Designing a minibinder for an HxlR-type helix-turn-helix protein

The target is an HTH hxlR-type domain-containing protein from Eubacteriales. Its site spans helices, strands and a proline-rich loop.

Target sequence: MKKDKEKKKKRSREETASSKSSKDLKKQAAQQEKQPIVSPKEEEKVSENADNADSLLALALSKVGGKWKLRILLALENCAQDALRYGEIKSIVSGITDMMLSQSLRELTADGLIERRQYQEIPPKVEYRLSPSAKGAVPAAQQMAEWAKTF

Starting 68-residue minibinder: DDDDFSDSDFYGWVMSYEDDVDPEEVFAQLYSLLSRLSPRRRRRYMRLFRRLFRLRFPRYYRRFFRRW

This is the structural model for those sequences.
């Protein structure tokens, strides 16, 4: 009696986050190399900072842009418990559909901004919580909400 | 009864699996859940699961759920 050769499905280990572009982006100068310094006139630095800010904003929006992701992150930050279940998030983020919520949760998980934890208990229990890397997004979302008070 | 989860939580469980999950693992967890339920709840969640699995894994659905 032979035990079958188990089919392993080790296709992709969580994408193995290899070479995250955000990390390899040599954020600018601090790299110990001399920056290509030119006599900075009073105005040139403003232009350089604007370009760097646009690139960083584009990166941030690639992770948390859209109607739903920042609202989901706020729900997870504001909850009294450590984590929320799917149905709890859905009831807090008014107007979100199951399609949008499940897709947003998968994308936030793939980007490392939330953690999905499935318990092996019966019945299965799945919870979501902020990962440490998402902590910076919460103040940004709160500032957007403050700005909305002027509309 | 077992109100530790709702239909919405069940939806979230099935739909949140990553694309590369082995469907046999999903079925094993489903069967563990079903084994603890009354016959009425078991039938209800099996029906919901078929709908969700078709939505989430349409290619696998055709292989696993022939019309019986």
């Amino acid at each position: 009696m032979k035990k079958d050769k188990e089919k392993k499905k080790k296709r992709s280990r969580e994408e193995t986050a290899s070479s995250k572009s955000s990390k390899d982006l040599k954020k600018q100068a601090a790299q110990q190399e001399k920056q290509p310094i030119v006599s900075p006139k009073e105005e040139e630095k403003v232009s350089e900072n604007a370009d760097n800010a646009d690139s960083l904003l584009a990166l941030a929006l690639s992770k948390v842009g859209g109607k739903w992701k920042l609202r989901i992150l706020l729900a997870l930050e504001n909850c009294a418990q450590d984590a929320l279940r799917y149905g709890e998030i859905k009831s807090i983020v008014s107007g979100i559909t199951d399609m949008m919520l499940s897709q947003s949760l998968r994308e936030l998980t793939a980007d490392g901004l939330i953690e999905r934890r499935q318990y092996q208990e019966i019945p299965p229990k799945v919870e979501y919580r902020l990962s440490p890397s998402a902590k910076g997004a919460v103040p940004a979302a709160q500032q957007m909400a403050e700005w909305a008070k002027t509309f | 009864d077992d109100d530790d989860f709702s239909d919405s939580d069940f939806y979230g469980w099935v739909m949140s699996y990553e694309d590369d999950v082995d469907p046999e693992e999903v079925f094993a967890q489903l069967y563990s859940l079903l084994s603890r339920l009354s016959p009425r709840r078991r039938r209800r969640y099996m029906r919901l699961f078929r709908r969700l699995f078709r939505l989430r894994f349409p290619r696998y659905y055709r292989r696993f759920f022939r019309r019986w």

The target offers basic side chains (R85, K90, R106, R116), aromatic rings (Y86, Y128) and a nonpolar stretch (I122, P123, P124). Every structure and outcome here is computed, with nothing measured in an assay. Each mutant is compared with the parent sequence, meaning the best design so far, and edits always name binder residues.

What does D9M+Y11V do in the first helix? It is predicted to be harmful. Binder D9 forms a salt bridge with target R85 and hydrogen-bonds to the G87 backbone, while binder Y11 lies against target Y86 and D98. The mutant cannot be placed reliably, so lost charge and lost aromatic surface are only possible causes.

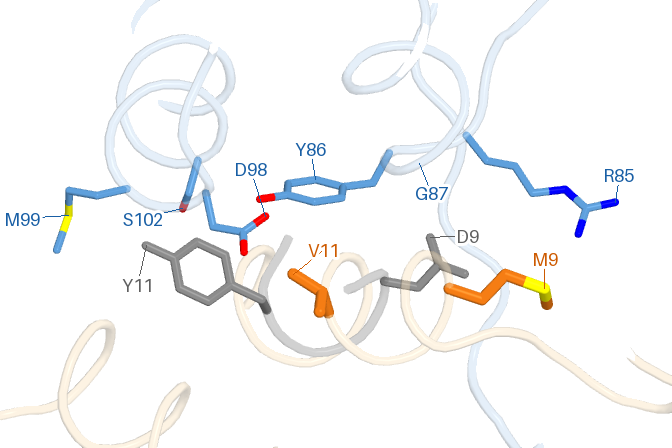
D9M+Y11V near target R85, Y86 and D98, with old side chains gray, new ones orange and target residues blue. These views use one predicted model apiece and draw its polar contacts as dashes; only those that persist from model to model count as bonds in the text.

How does D9T+Y17F fare? It is a poorer predicted binder, with an uncertain pose. Threonine lacks the charge that pairs with target R85, and phenylalanine lacks the hydroxyl with which binder loop residue Y17 bonds to target Q118.

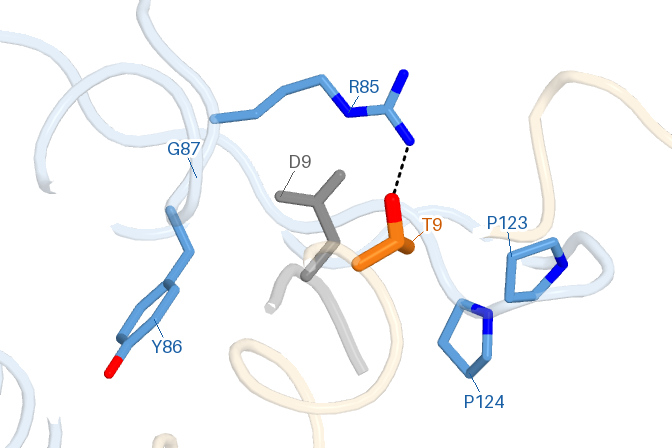
D9T near target R85, Y86 and G87.

What about G12I+R36Y? The pair is predicted to be damaging. Binder G12 grazes target Y86 and Y128, and binder R36, in the second helix, rests on target I122. Isoleucine may crowd the rings, though there is no dependable pose to check.

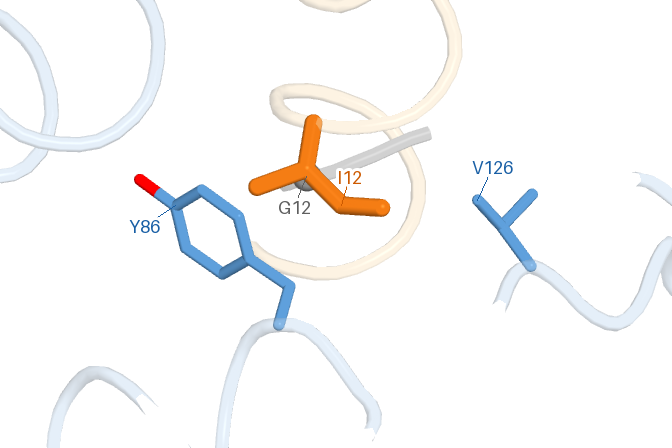
G12I near target Y86 and V126.

What follows from D9I+G12M? Predicted binding is poorer, and the placement is again unreliable. The edits remove the charge facing target R85 and add bulk beside Y86, and either could be responsible.

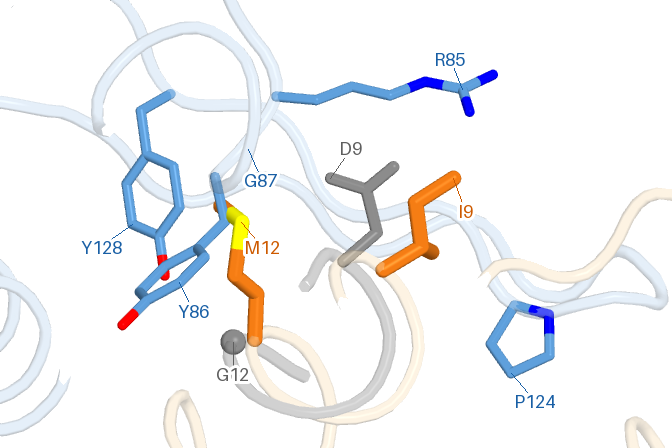
D9I+G12M laid onto the earlier pose, near target R85, Y86 and Y128.

What happens when aromatics are exchanged in F5Y+W13Y? This is predicted to be helpful, and it becomes the parent sequence. In the binder's opening loop, Y5 keeps phenylalanine's contact with target P123 and adds packing and a hydrogen bond at the P124 backbone. Binder Y13, in the first helix, gives up tryptophan's hydrogen bond to target Q118, but sits against Q118, P124, K125 and V126 and bonds through its backbone to R116. Tyrosine plausibly suits this mix of nonpolar and polar surface, though neither edit can be credited alone.

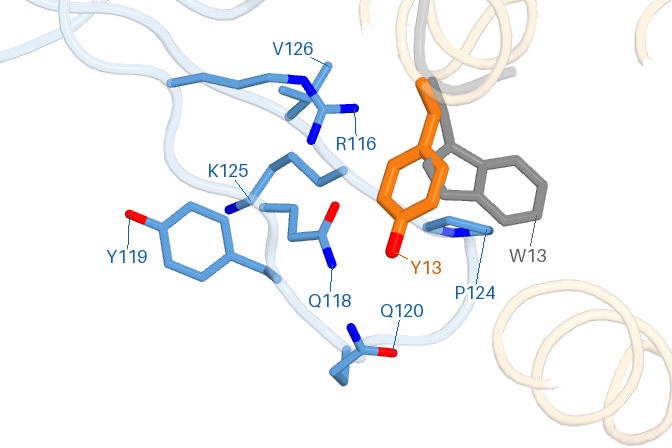
W13Y among target R116, Q118, P124, K125 and V126.

Where does S8D+Y17Q lead? It gives a better predicted binder, and both edits are kept. Binder S8, in the first helix, hydrogen-bonds to target K90 and D98; aspartate makes a salt bridge with K90, which may outweigh repulsion from D98. Binder Q17 retains the hydrogen bond to target Q118 without tyrosine's packing.

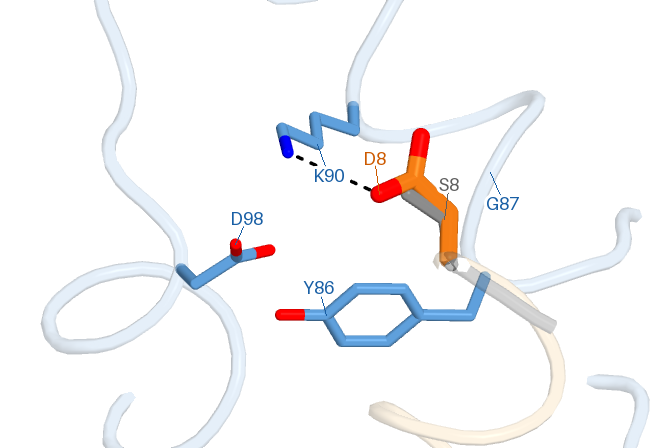
S8D near target K90 and D98, with the old binder laid onto the new pose.

What is the effect of D9M+F10L? It is predicted to be very damaging, and no trustworthy pose emerges. Binder F10 only brushes target P124, so losing the bonds from binder D9 to target R85 and G87 seems the likelier cause.

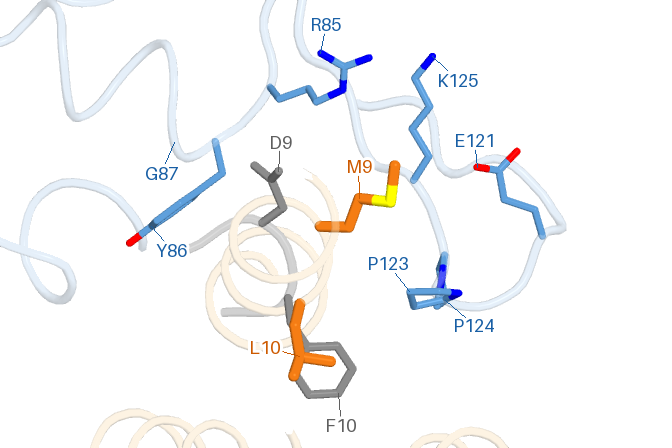
D9M+F10L near target R85, G87 and P124.

How about Y13F+L33G? This mutant is a far poorer predicted binder. Without its hydroxyl, binder residue 13 loses the hydrogen bond it makes to target Q118 in the parent sequence, along with contact to K125. Glycine removes leucine's packing against target P124 and may loosen the second helix. The pose shifts, and binder D9 loses its bond to target G87.

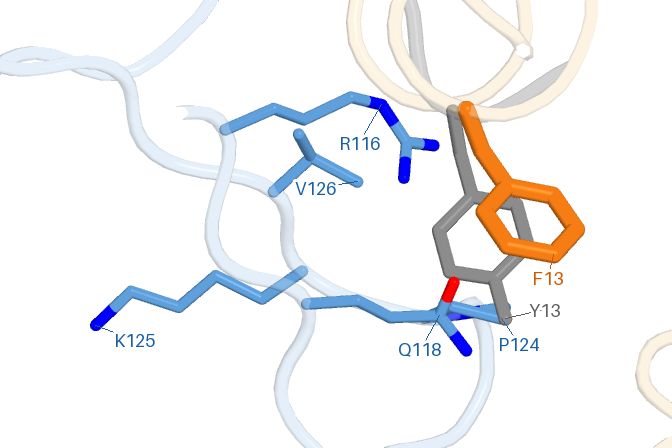
Y13F among target R116, Q118, P124 and K125.

What does M15L+S16T bring to the end of the first helix? It is predicted to be advantageous and is carried forward. Binder L15 keeps a backbone bond to target R106 and adds contact with S102. Binder T16 preserves serine's hydrogen bonds to target R116 and Y128 while newly touching Y86, S102 and L105. Its extra methyl may fill spare room, although the leucine and a shift in pose could also contribute.

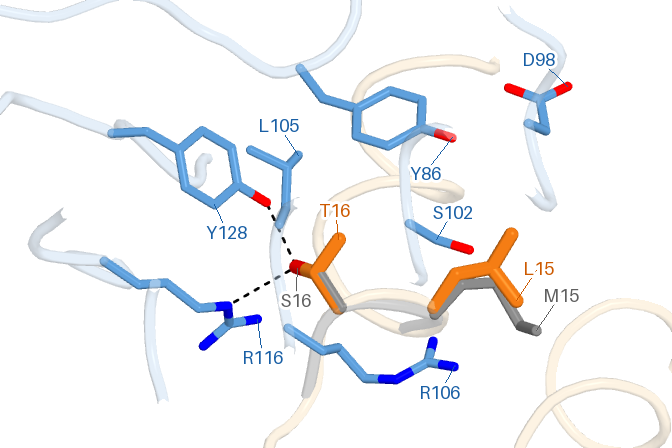
M15L+S16T among target S102, L105, R106, R116 and Y128.

And D8Q+R56K? The pair is predicted to be very harmful. Glutamine still touches target K90 but loses the salt bridge and the contacts with Y86 and G87. In the binder's third helix, K56 remains a positive charge near target R106 while losing arginine's packing there. The missing salt bridge is a plausible cause, though it is not isolated.

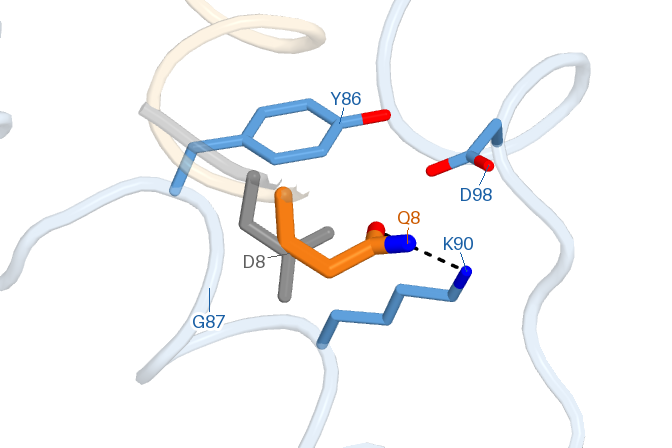
D8Q near target Y86, G87, K90 and D98.

What comes of R36F+L37M, where the second helix ends? It is predicted to be harmless but no advance, so the parent sequence stays. Both positions lose contact with target I122, while contacts form elsewhere, including binder F10 with target P123. This edge of the interface may be dispensable, or the changes may offset each other.

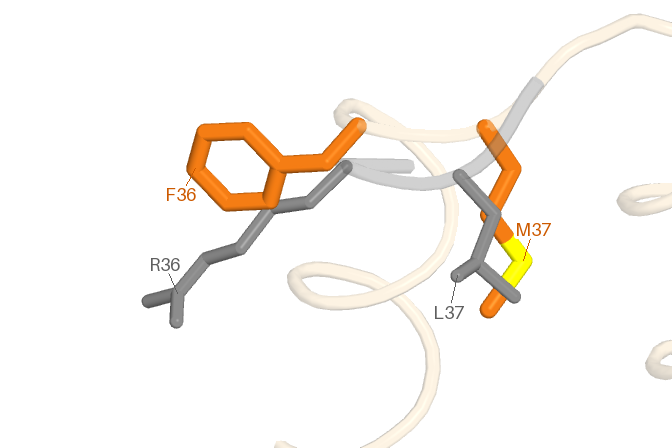
R36F+L37M, with the old binder laid onto the new pose and no target residue close enough to draw.

How does Y5F+D8R compare? It is a poorer predicted binder. Binder residue 5 leaves target I122 and P123, and binder R8 retains contact only with target G87. Reversing the charge removes the salt bridge to target K90 and probably adds repulsion.

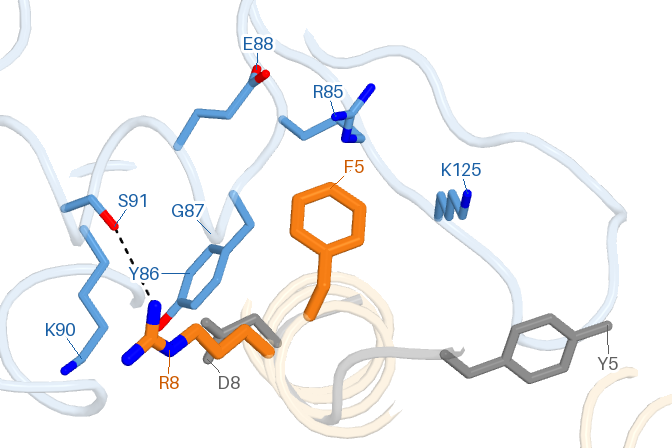
Y5F+D8R near target R85, G87 and K90.

What of Y5F+D9K? This is predicted to be severely damaging. Binder F5 still meets target P123, but K9 pairs with target E121 in place of aspartate's partner, R85. Binder D8 also loses its bridge to target K90, so the new pairing apparently cannot replace the old ones.

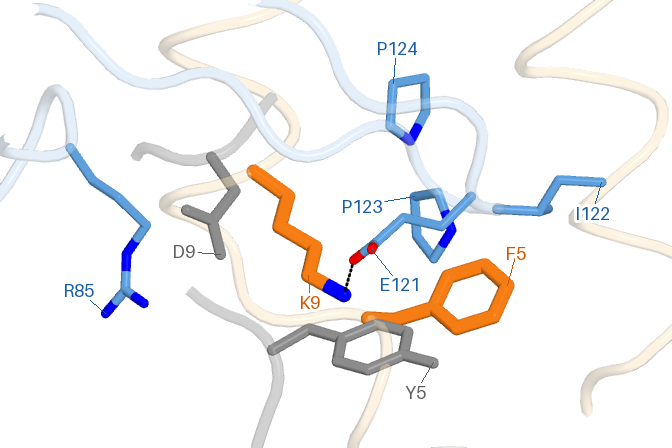
Y5F+D9K near target R85, E121 and P123.

What do the close analogues in D9N+Y11F do? They are predicted to be harmful. Binder F11 keeps tyrosine's contacts with target Y86 and D98, whereas N9 loses the salt bridge and hardly reaches target R85. Since asparagine resembles aspartate in shape, this suggests that the charge itself matters.

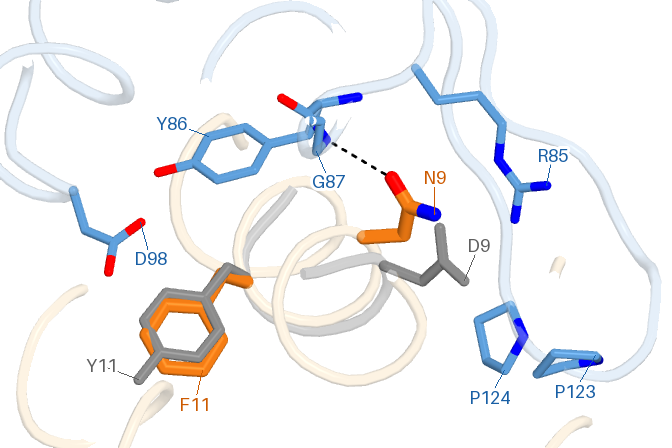
D9N+Y11F near target R85, Y86 and D98.

What happens with G12Q+T16Y? Predicted binding is far poorer, with no reliable placement. Binder G12 and T16 both face target Y86, R116 and Y128. Larger side chains probably do not fit there, and tyrosine is unlikely to reproduce threonine's hydrogen bonds.

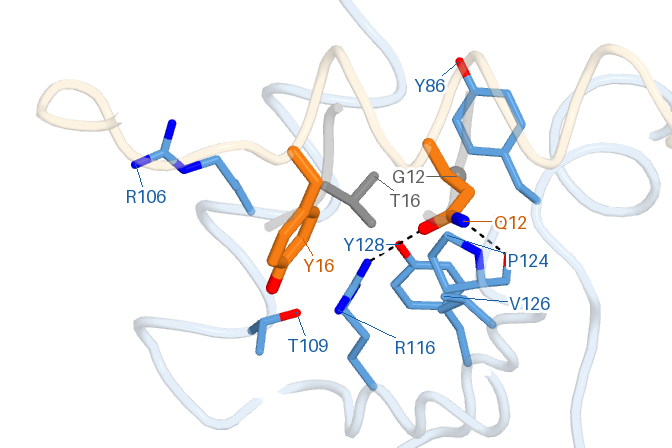
G12Q+T16Y near target Y86, R116 and Y128.

How does F10L+L30T turn out? It is predicted to be helpful and becomes the parent sequence. Both old side chains lean on target P124; binder L10 only skims it, and T30, in the second helix, has no lasting target contact. Those losses do not explain the gain. It may be indirect, as binder D4 gains a salt bridge and backbone bond with target R85, and binder Y5 bonds to the target P124 backbone again.

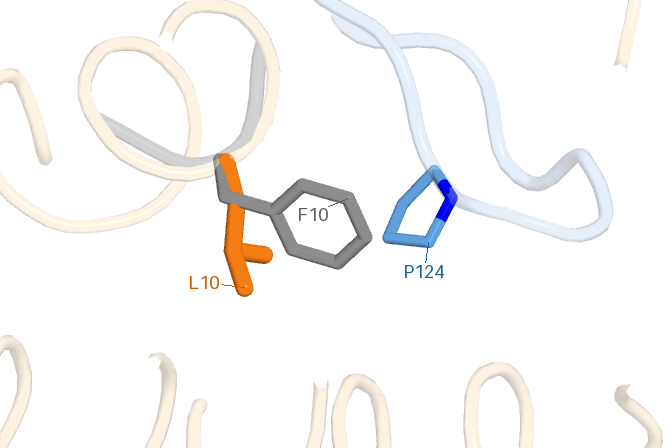
F10L beside target P124, with the old binder laid onto the new pose.

What does D20E+E25A change? It is predicted to be tolerated, with about the same outcome, and is not kept. Binder loop residue 20 loses a faint contact with target R13, while residue 25 in the second helix has no steady partner before or after, which may explain the indifference.

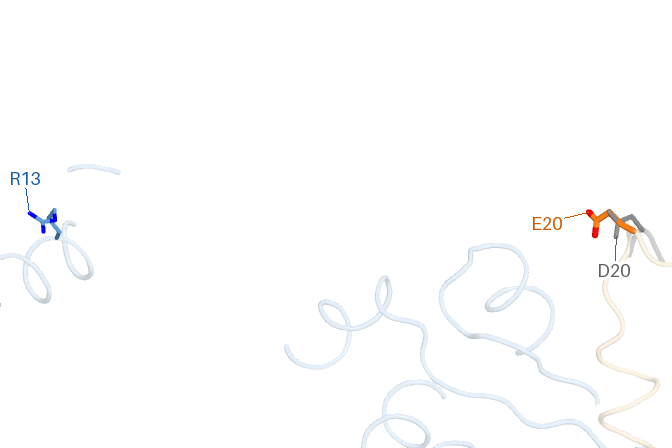
D20E near target R13.

The best design carries F5Y+S8D+F10L+W13Y+M15L+S16T+Y17Q+L30T. It is a far better predicted binder than the start, with a confidently modelled interface.

Final sequence: DDDDYSDDDLYGYVLTQEDDVDPEEVFAQTYSLLSRLSPRRRRRYMRLFRRLFRLRFPRYYRRFFRRW

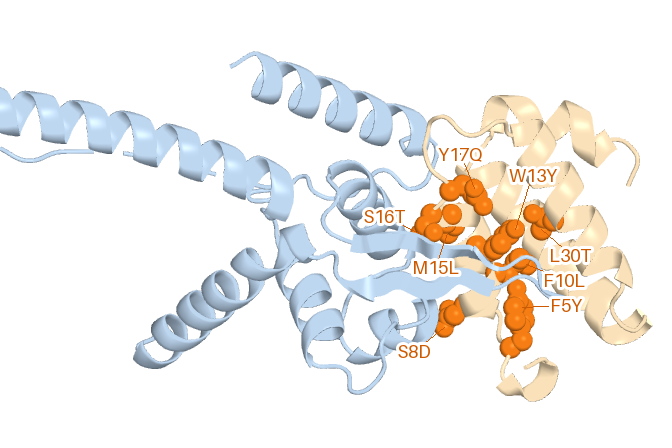
The final complex, with the target pale blue, the binder pale orange and side chains that differ from the start as orange spheres.

So what does this target want? The predictions favor an interface carried by the binder's first helix and the loop before it. Aspartates at binder positions 4 and 9 face target R85, and another at 8 faces K90. Tyrosines at 5 and 13 combine packing with hydrogen bonds around target P124, and an aromatic ring at 11 covers target Y86. Position 12 is best left as glycine, and 16 as a small hydroxyl-bearing residue, with threonine favored alongside leucine at 15. Glutamine at 17 bonds to target Q118, and leucine at 33 supports the target's proline loop.

The predictions disfavor mutants that neutralize or reverse the aspartates at 8 or 9, add bulk at 12 or a ring at 16, or trim 13 and 33 together, while positions 20, 25, 36 and 37 look more forgiving. Because the edits come in pairs, each single-position preference remains an inference.